# Fitting a minibinder to a bacterial phosphatase domain

A tyrosine in a surface loop is the landmark of this site, with a proline and a tryptophan nearby and a glutamate off to one side. The target is a bacterial phosphotyrosine protein phosphatase I domain-containing protein, and the binder is a 63-residue minibinder with two helices joined by a loop. Every structure and outcome described here is computed, and none comes from an experiment.

Target sequence: MKKILVLCTGNSCRSIMAEAAINHYLKDQFIAYSAGVQPSVINPWAVRVLSELGIDTGAYYSKSVTEFLSREDLDLVITVCDHARESCPVFLKPVQQVHLGIEDPAPYSGLPEEEALPYFRKALEDVIDKVLGYLKTLD

Starting binder: GEEEEEEEERREEEEKMEDFKEQLRELEEQMEANRGSSIYEIYKEIYERNMRRLERVLEALAA

This is the structural model for those sequences.
């Protein structure tokens, strides 16, 4: 199975969505991890929209990319925001990197629930279309 | 050598410990700011999960 690391800045939303969605829909082909260059906490709206699709989030938490720098078994690194692409550290063993930018829903986190959720649903939809769509082409 | 690898592993666990402590502080702030809202319960669940993770890291460092 191919091992995928998805990076964003905070590891709070887009990369968590990707990790959870890959492990849920593509578990026979891939094992996904996620990390951030400046880890924060999981965004509760990300938890909410993943739960709407029946995707369990209990195993996921924000973590630093530094936990992965000495890994020799990663097959692919995907960056989902420009800052993560620009700030991606050097891995001890060279690994293929691909950039699949996803629009950040975090600026909408402070809106009332009914106004915030559409942005987070869109972000998850974009992750599934772009990130999982890309991975399906790697068969 | 081997002792340097063991020290590096312990430093990695200590880094995880500090990350979780910082995340718990942020979650406490978010829970306070969102008291009485529907999102509070999701923040509380995340907090409880991260507290259990910190406990496991502390057990690993104690071993």
């Amino acid at each position: 199975m191919k091992k995928i690391l998805v990076l964003c800045t905070g590891n709070s939303c887009r990369s968590i969505m990707a990790e959870a969605a890959i492990n849920h829909y593509l578990k026979d082909q891939f094992i996904a991890y996620s990390a951030g260059v400046q880890p924060s906490v999981i965004n509760p709206w990300a938890v909410r929209v993943l739960s709407e699709l029946g995707i369990d989030t209990g195993a996921y938490y924000s973590k630093s990319v530094t936990e992965f720098l000495s890994r020799e078994d990663l097959d692919l690194v995907i960056t989902v925001c420009d800052h993560a692409r620009e700030s991606c550290p050097v891995f001890l063993k060279p690994v293929q990197q691909v950039h699949l930018g996803i629009e950040d829903p975090a600026p909408y986190s402070g809106l009332p629930e009914e106004e915030a959720l559409p942005y987070f649903r869109k972000a998850l939809e974009d992750v599934i279309d772009k990130v999982l769509g890309y991975l399906k082409t790697l068969d | 050598g081997e002792e340097e690898e063991e020290e590096e592993e312990r430093r990695e666990e200590e880094e995880k410990m500090e990350d979780f402590k910082e995340q718990l502080r942020e979650l406490e702030e978010q829970m306070e700011a969102n008291r009485g809202s529907s999102i509070y319960e999701i923040y509380k669940e995340i907090y409880e999960r991260n507290m259990r993770r910190l406990e496991r890291v502390l057990e690993a460092l104690a071993a």

The binder's first helix runs past the target's Glu67, Thr66, Tyr61 and Val41. Its second helix meets the target's Pro44, Trp45, Val47 and the backbone around Gly58. Each mutant is made from the working design, the best one so far, and is compared with it. All changes are in the binder.

## The middle of the site and the Glu67 edge

The first mutant combines Gln23Ser and Tyr43Phe. The binder's Gln23 hydrogen-bonds to the backbone of target Ser40 and Ser62 and lies against Ser40 and Val41, while its Tyr43 rests on target Pro44. The pair is predicted to be harmful, and the binder can no longer be placed with confidence. Serine may be too short to reach those backbone groups, but the tyrosine's hydroxyl disappears too, so neither change can be blamed alone.

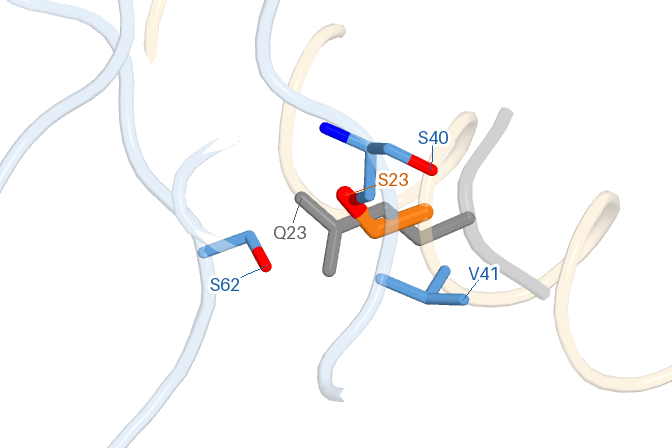
Gln23Ser near target Ser40, Val41 and Ser62, with the mutant overlaid on the earlier pose, the old side chain gray, the new one orange and target residues blue. These views use one predicted model apiece and draw its polar contacts as dashes; the discussion ignores those that don't recur across predictions.

Glu12Val replaces a first-helix residue that has no consistent contact with the target. The modelled interaction gets stronger, and this mutant becomes the working design. Val12 settles against target Glu67, and binder Glu15 gains a hydrogen bond to target Ser64. The change probably removes an unfavorable negative charge near Glu67 while offering a small nonpolar surface to that side chain's carbon stem.

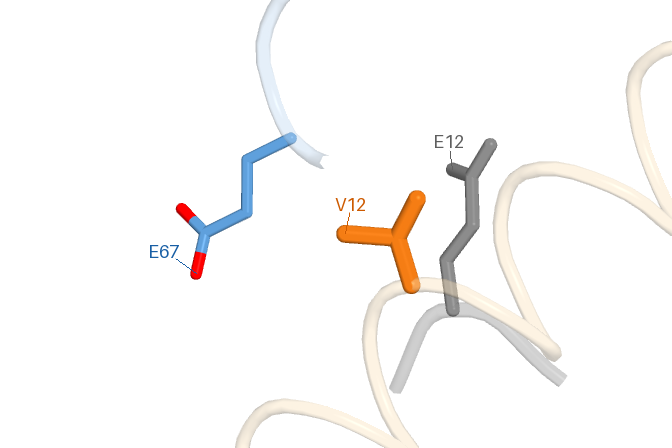
Glu12Val beside target Glu67.

On the second helix, Arg53His alters a residue that hydrogen-bonds to the backbone of target Gly58 and leans on Tyr61. It is predicted to be harmless but no improvement, so arginine stays. His53 keeps the Tyr61 contact without the hydrogen bond. Elsewhere, binder Glu15 and Gln23 lose their bonds to target Ser64 and Ser40, respectively, and binder Asp19 is no longer close to the like-charged target Glu67. Touching the tyrosine may matter more here than bonding to Gly58.

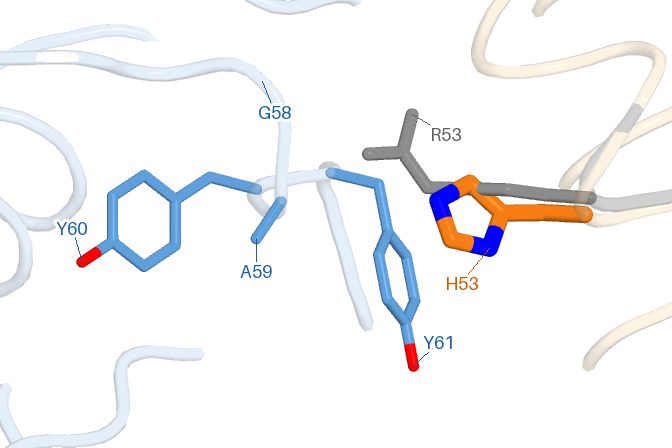
Arg53His with target Gly58, Ala59, Tyr60 and Tyr61.

Lys16Gln takes the positive charge from a binder residue lying along target Glu67. The modelled interaction gets much weaker, and no reliable arrangement of the two proteins emerges. The lysine probably helps offset the acidity of this edge, where binder Asp19 also approaches Glu67.

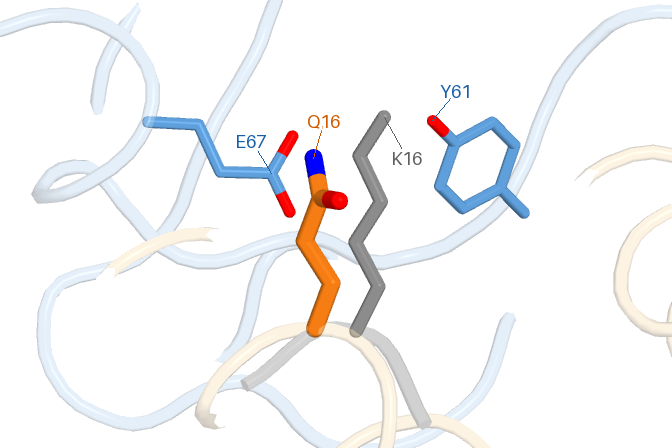
Lys16Gln near target Tyr61 and Glu67.

## Val41, Tyr61 and Thr66

Leu27Met changes the first-helix leucine that sits against target Val41. This is predicted to be very harmful, leaving the binder's placement uncertain. Both side chains are hydrophobic, and the contacts do not explain so large an effect. Possibly leucine's branched shape fits in a way that the longer, more flexible methionine cannot match.

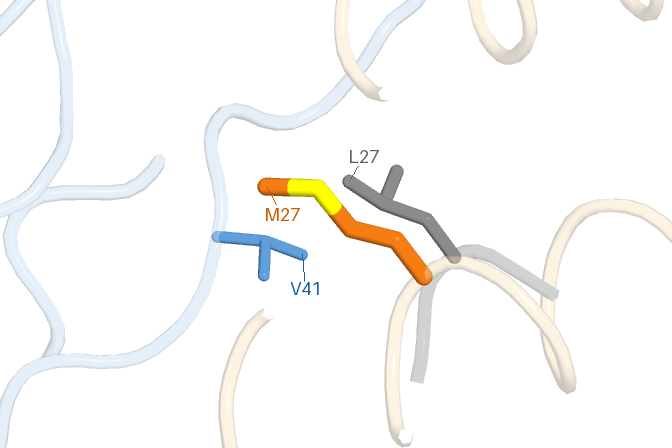
Leu27Met beside target Val41.

Arg53Ser shortens the binder side chain that reaches target Gly58 and Tyr61. The modelled interaction weakens. Ser53 only grazes Tyr61 and makes no bond to Gly58. Since histidine also gives up that bond at no apparent cost, the lost contact with the tyrosine is the likelier cause.

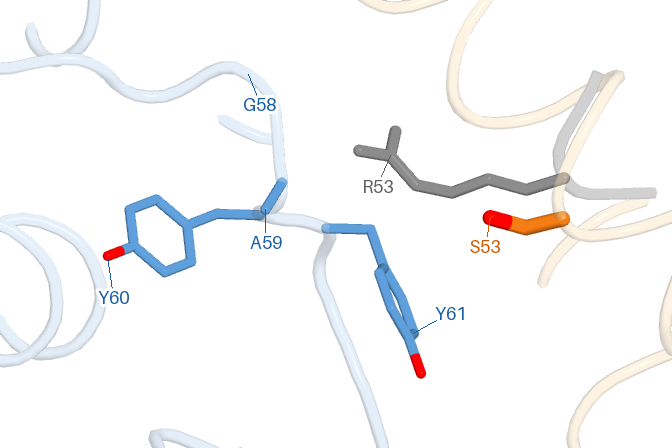
Arg53Ser with target Gly58, Ala59, Tyr60 and Tyr61.

Glu15Arg reverses the charge of a binder residue that hydrogen-bonds to target Ser64 and Thr66. The modelled interaction is essentially unchanged, and the mutant is set aside. Arg15 merely brushes Thr66. Either the glutamate's bonds are worth little, or removing a negative charge near target Glu67 makes up for them.

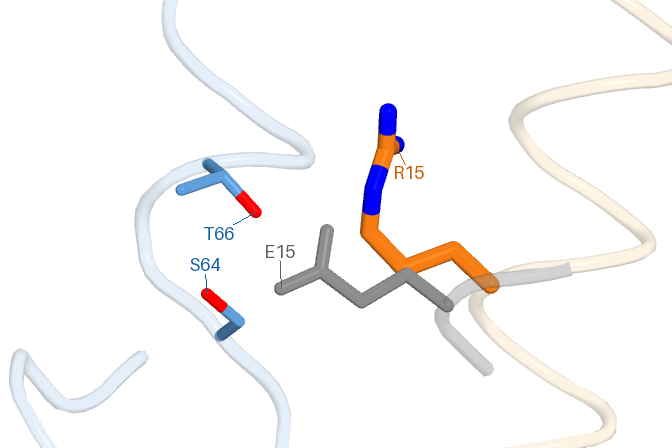
Glu15Arg near target Ser64 and Thr66.

Glu26Tyr puts an aromatic ring where the binder's glutamate touches target Val41. The prediction is that this is harmless, without being helpful, so it is not kept. Tyr26 touches the same valine, and binder Asp19 again loses its closeness to target Glu67. The position seems tolerant, perhaps because either side chain can lend some carbon surface to Val41.

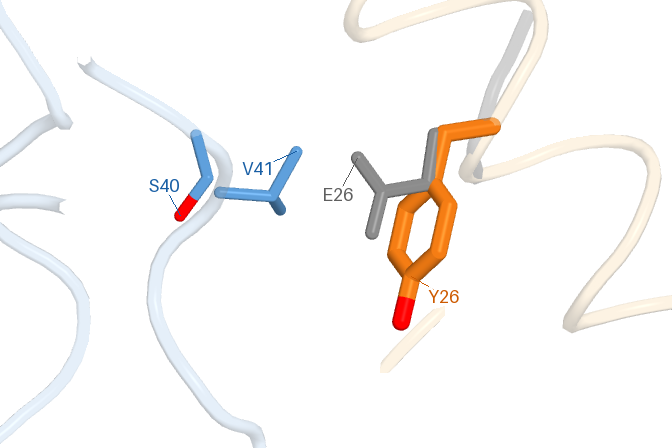
Glu26Tyr near target Ser40 and Val41.

Arg53Phe offers a nonpolar ring in place of the arginine that contacts target Gly58 and Tyr61. It is predicted to be harmful. Phe53 lies against target Tyr60 instead of Tyr61. Binder Gln23 trades its hold on target Ser40 for added contact with Ser62, and binder Glu15 loses target Ser64. Binder Ile42 newly meets target Trp45, and binder Arg49 forms a salt bridge with target Asp56, but these gains evidently do not compensate. As with serine, leaving Tyr61 may be the cost.

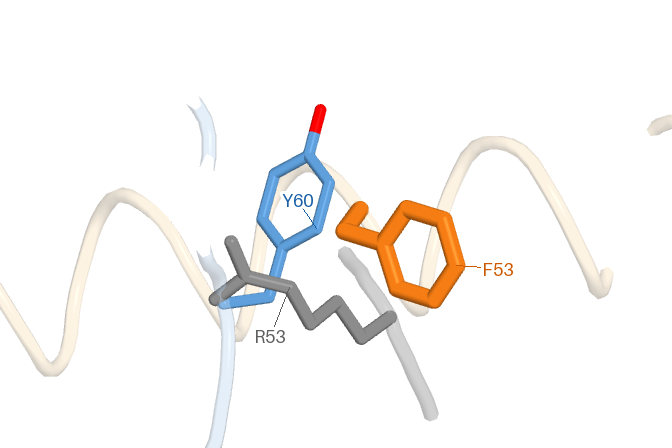
Arg53Phe beside target Tyr60, with the earlier binder overlaid on the new pose.

## The Pro44 patch and the rim of the site

Ile42Trp enlarges a second-helix residue nestled against target Pro44 and Val47. The modelled interaction gets weaker. Trp42 keeps those neighbors and reaches target Arg48, and binder Glu26 gains a hydrogen bond to target Ser40. However, binder Arg49 loses its snug contact with target Gly58, and binder Glu15 its bond to target Ser64. The bulky ring may disturb how the helix sits, a reminder that touching more of the target need not improve the fit.

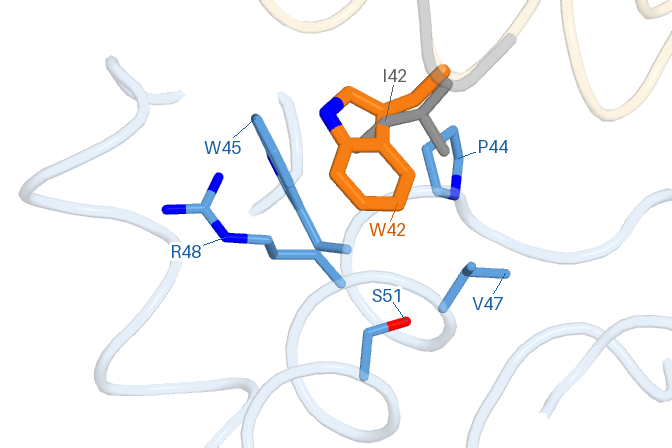
Ile42Trp among target Pro44, Trp45, Val47, Arg48 and Ser51.

Val12Phe enlarges the binder valine that rests against target Glu67. This too is predicted to be harmful. Phe12 leaves Glu67 and only skims target Ser70, while binder Glu15 loses its bond to target Ser64. The space seems to suit a compact nonpolar group better than a ring.

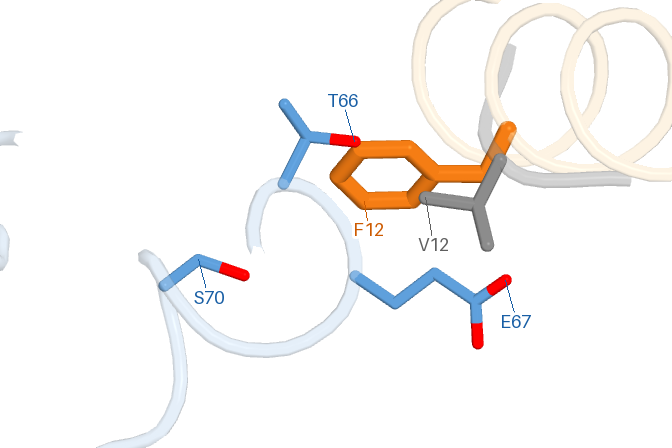
Val12Phe near target Thr66, Glu67 and Ser70.

Asn50Glu introduces a negative charge at a second-helix position that has only a glancing contact with target Tyr61. The modelled interaction becomes far weaker, with no dependable placement of the binder. Such a light contact does not account for the result. One possibility is that a charge here is partly shut off from water and has no partner.

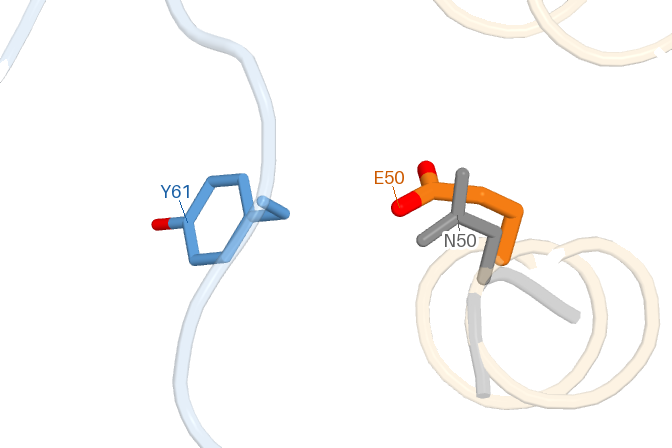
Asn50Glu beside target Tyr61.

In the binder's loop, Ser38His replaces a serine that hydrogen-bonds to target Glu113. The change is predicted to be harmful. His38 makes only faint contact with target Arg48 and Glu113, and the bond is gone. A short hydroxyl side chain probably has the geometry to meet that carboxylate where a larger ring does not.

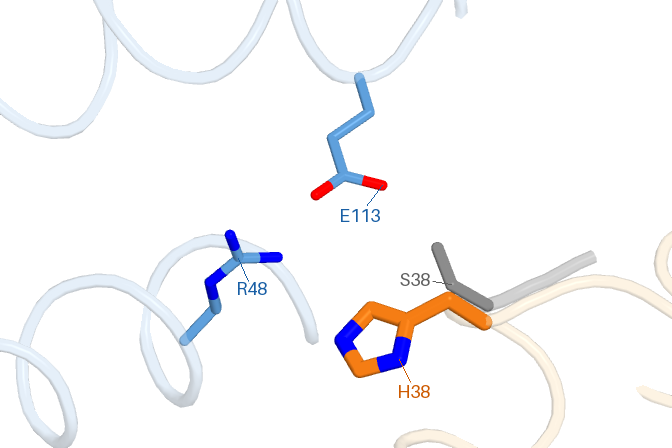
Ser38His near target Arg48 and Glu113.

Arg49Thr shortens a binder residue that hydrogen-bonds to both the side chain and backbone of target Thr57 and lies across Gly58. A weaker modelled interaction follows. Thr49 bonds to the Gly58 backbone, while binder Arg53 switches its bond from Gly58 to target Tyr61. Binder Glu15 and Gln23 lose their bonds to target Ser64 and Ser40, respectively. Arginine's reach probably holds this loop in a way threonine cannot.

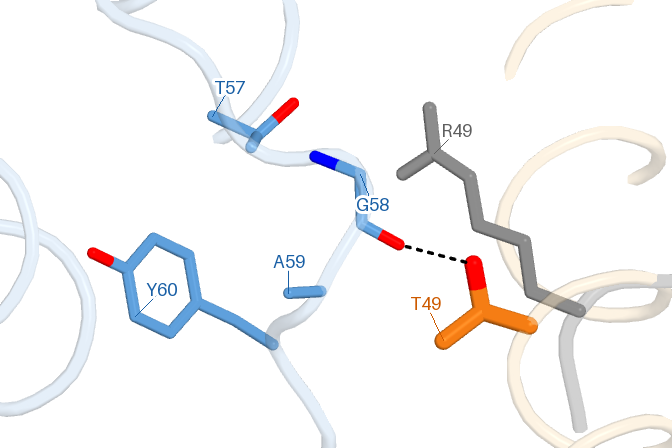
Arg49Thr with target Thr57, Gly58, Ala59 and Tyr60.

## Along the first helix and back to Trp45

Glu8His and Leu27Arg are made together. Binder Glu8 lightly touches target Ser70, and binder Leu27 sits against target Val41. The combination is predicted to be very harmful, and the complex has no trustworthy arrangement. A charged arginine beside the nonpolar valine is the natural suspect, given the result with methionine, but this mutant cannot separate the two changes.

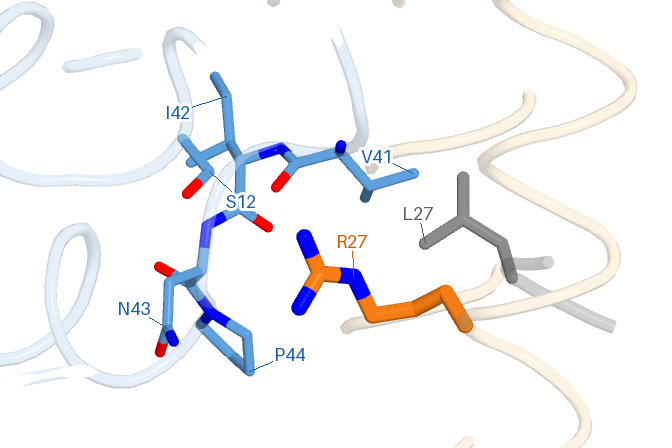
Leu27Arg near target Ser12, Val41, Ile42, Asn43 and Pro44, with the mutant overlaid on the earlier pose.

Lys16Asn swaps the binder lysine along target Glu67 for a short, neutral amide. The modelled interaction gets weaker. The binder shifts, and Asn16 hydrogen-bonds to target Thr66, while binder Glu15 loses its bonds to target Ser64 and Thr66 and binder Asp19 moves away from target Glu67. Binder Arg49 now bonds to the backbone of target Tyr60, and binder Arg53 to that of target Ser62, with a salt bridge to Glu67 as well. Both neutral amides fare worse than lysine, suggesting that its charge matters. The rearrangement might explain why asparagine costs less than glutamine.

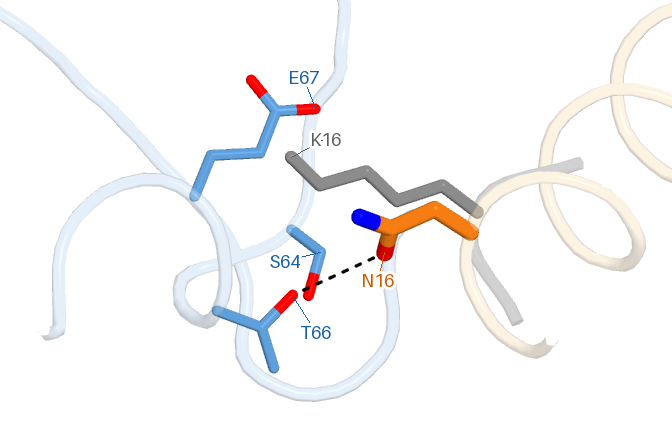
Lys16Asn near target Ser64, Thr66 and Glu67, with the earlier binder overlaid on the new pose.

Glu15Ile puts a branched hydrocarbon in place of the binder glutamate bonded to target Ser64 and Thr66. It is predicted to be helpful and joins Val12 in the working design. Ile15 fits against target Thr66 and Glu67, and binder Glu8 gains a hydrogen bond to target Ser70. Arginine also removes the negative charge here but brings no gain, so close nonpolar contact is the likely advantage.

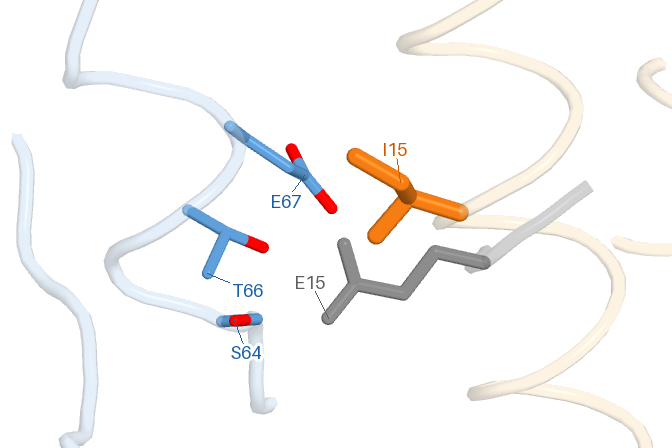
Glu15Ile with target Ser64, Thr66 and Glu67.

Lys16Arg and Ile39Val arrive as a pair. Binder Lys16 lies along target Glu67, and binder Ile39 covers target Pro44 and Trp45. The modelled interaction gets stronger, and both changes are kept. Arg16 retains the contact with Glu67 and adds a salt bridge, Val39 has the same partners as the isoleucine, and binder Glu26 gains a hydrogen bond to target Ser40. The salt bridge is a plausible explanation, but neither change is tested alone, so the credit belongs to the pair.

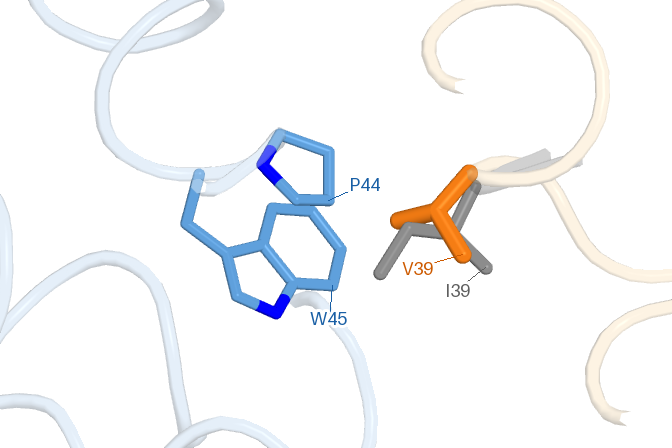
Ile39Val against target Pro44 and Trp45.

## The whole interface

The best design overall carries Glu12Val, Glu15Ile, Lys16Arg and Ile39Val. Its modelled interaction is far stronger than that of the starting binder, and its interface is predicted with confidence.

Final binder: GEEEEEEEERRVEEIRMEDFKEQLRELEEQMEANRGSSVYEIYKEIYERNMRRLERVLEALAA

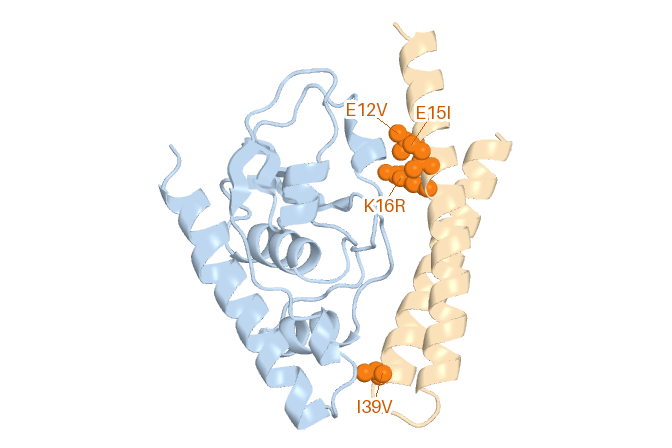
The final complex, with the target pale blue, the binder pale orange and the side chains that differ from the start as orange spheres.

At the target's Thr66 and Glu67 edge, the predictions favor compact, branched nonpolar side chains at binder positions 12 and 15, with a long, positively charged one at 16. They favor valine over glutamate or phenylalanine at 12, and disfavor neutral amides at 16.

In the middle of the site, they favor leucine against target Val41 at binder position 27, where even methionine is costly, while position 26 accepts glutamate or tyrosine. Binder Gln23, bonded to the backbone of target Ser40 and Ser62, looks worth keeping, though it is only changed as part of a pair. Target Tyr61 is met by binder Phe20, which is untested, and by position 53, where arginine or histidine maintains the contact. The predictions also favor the long arginine at binder position 49, beside target Gly58.

Over the target's Pro44, Trp45 and Val47, the favored design uses modest aliphatic side chains at binder positions 39 and 42, with binder Tyr43 alongside and the small binder Ser38 bonded to target Glu113. The predictions argue against bulky rings at binder positions 12, 38 and 42, serine or phenylalanine at 53, and glutamate at 50, beside target Tyr61.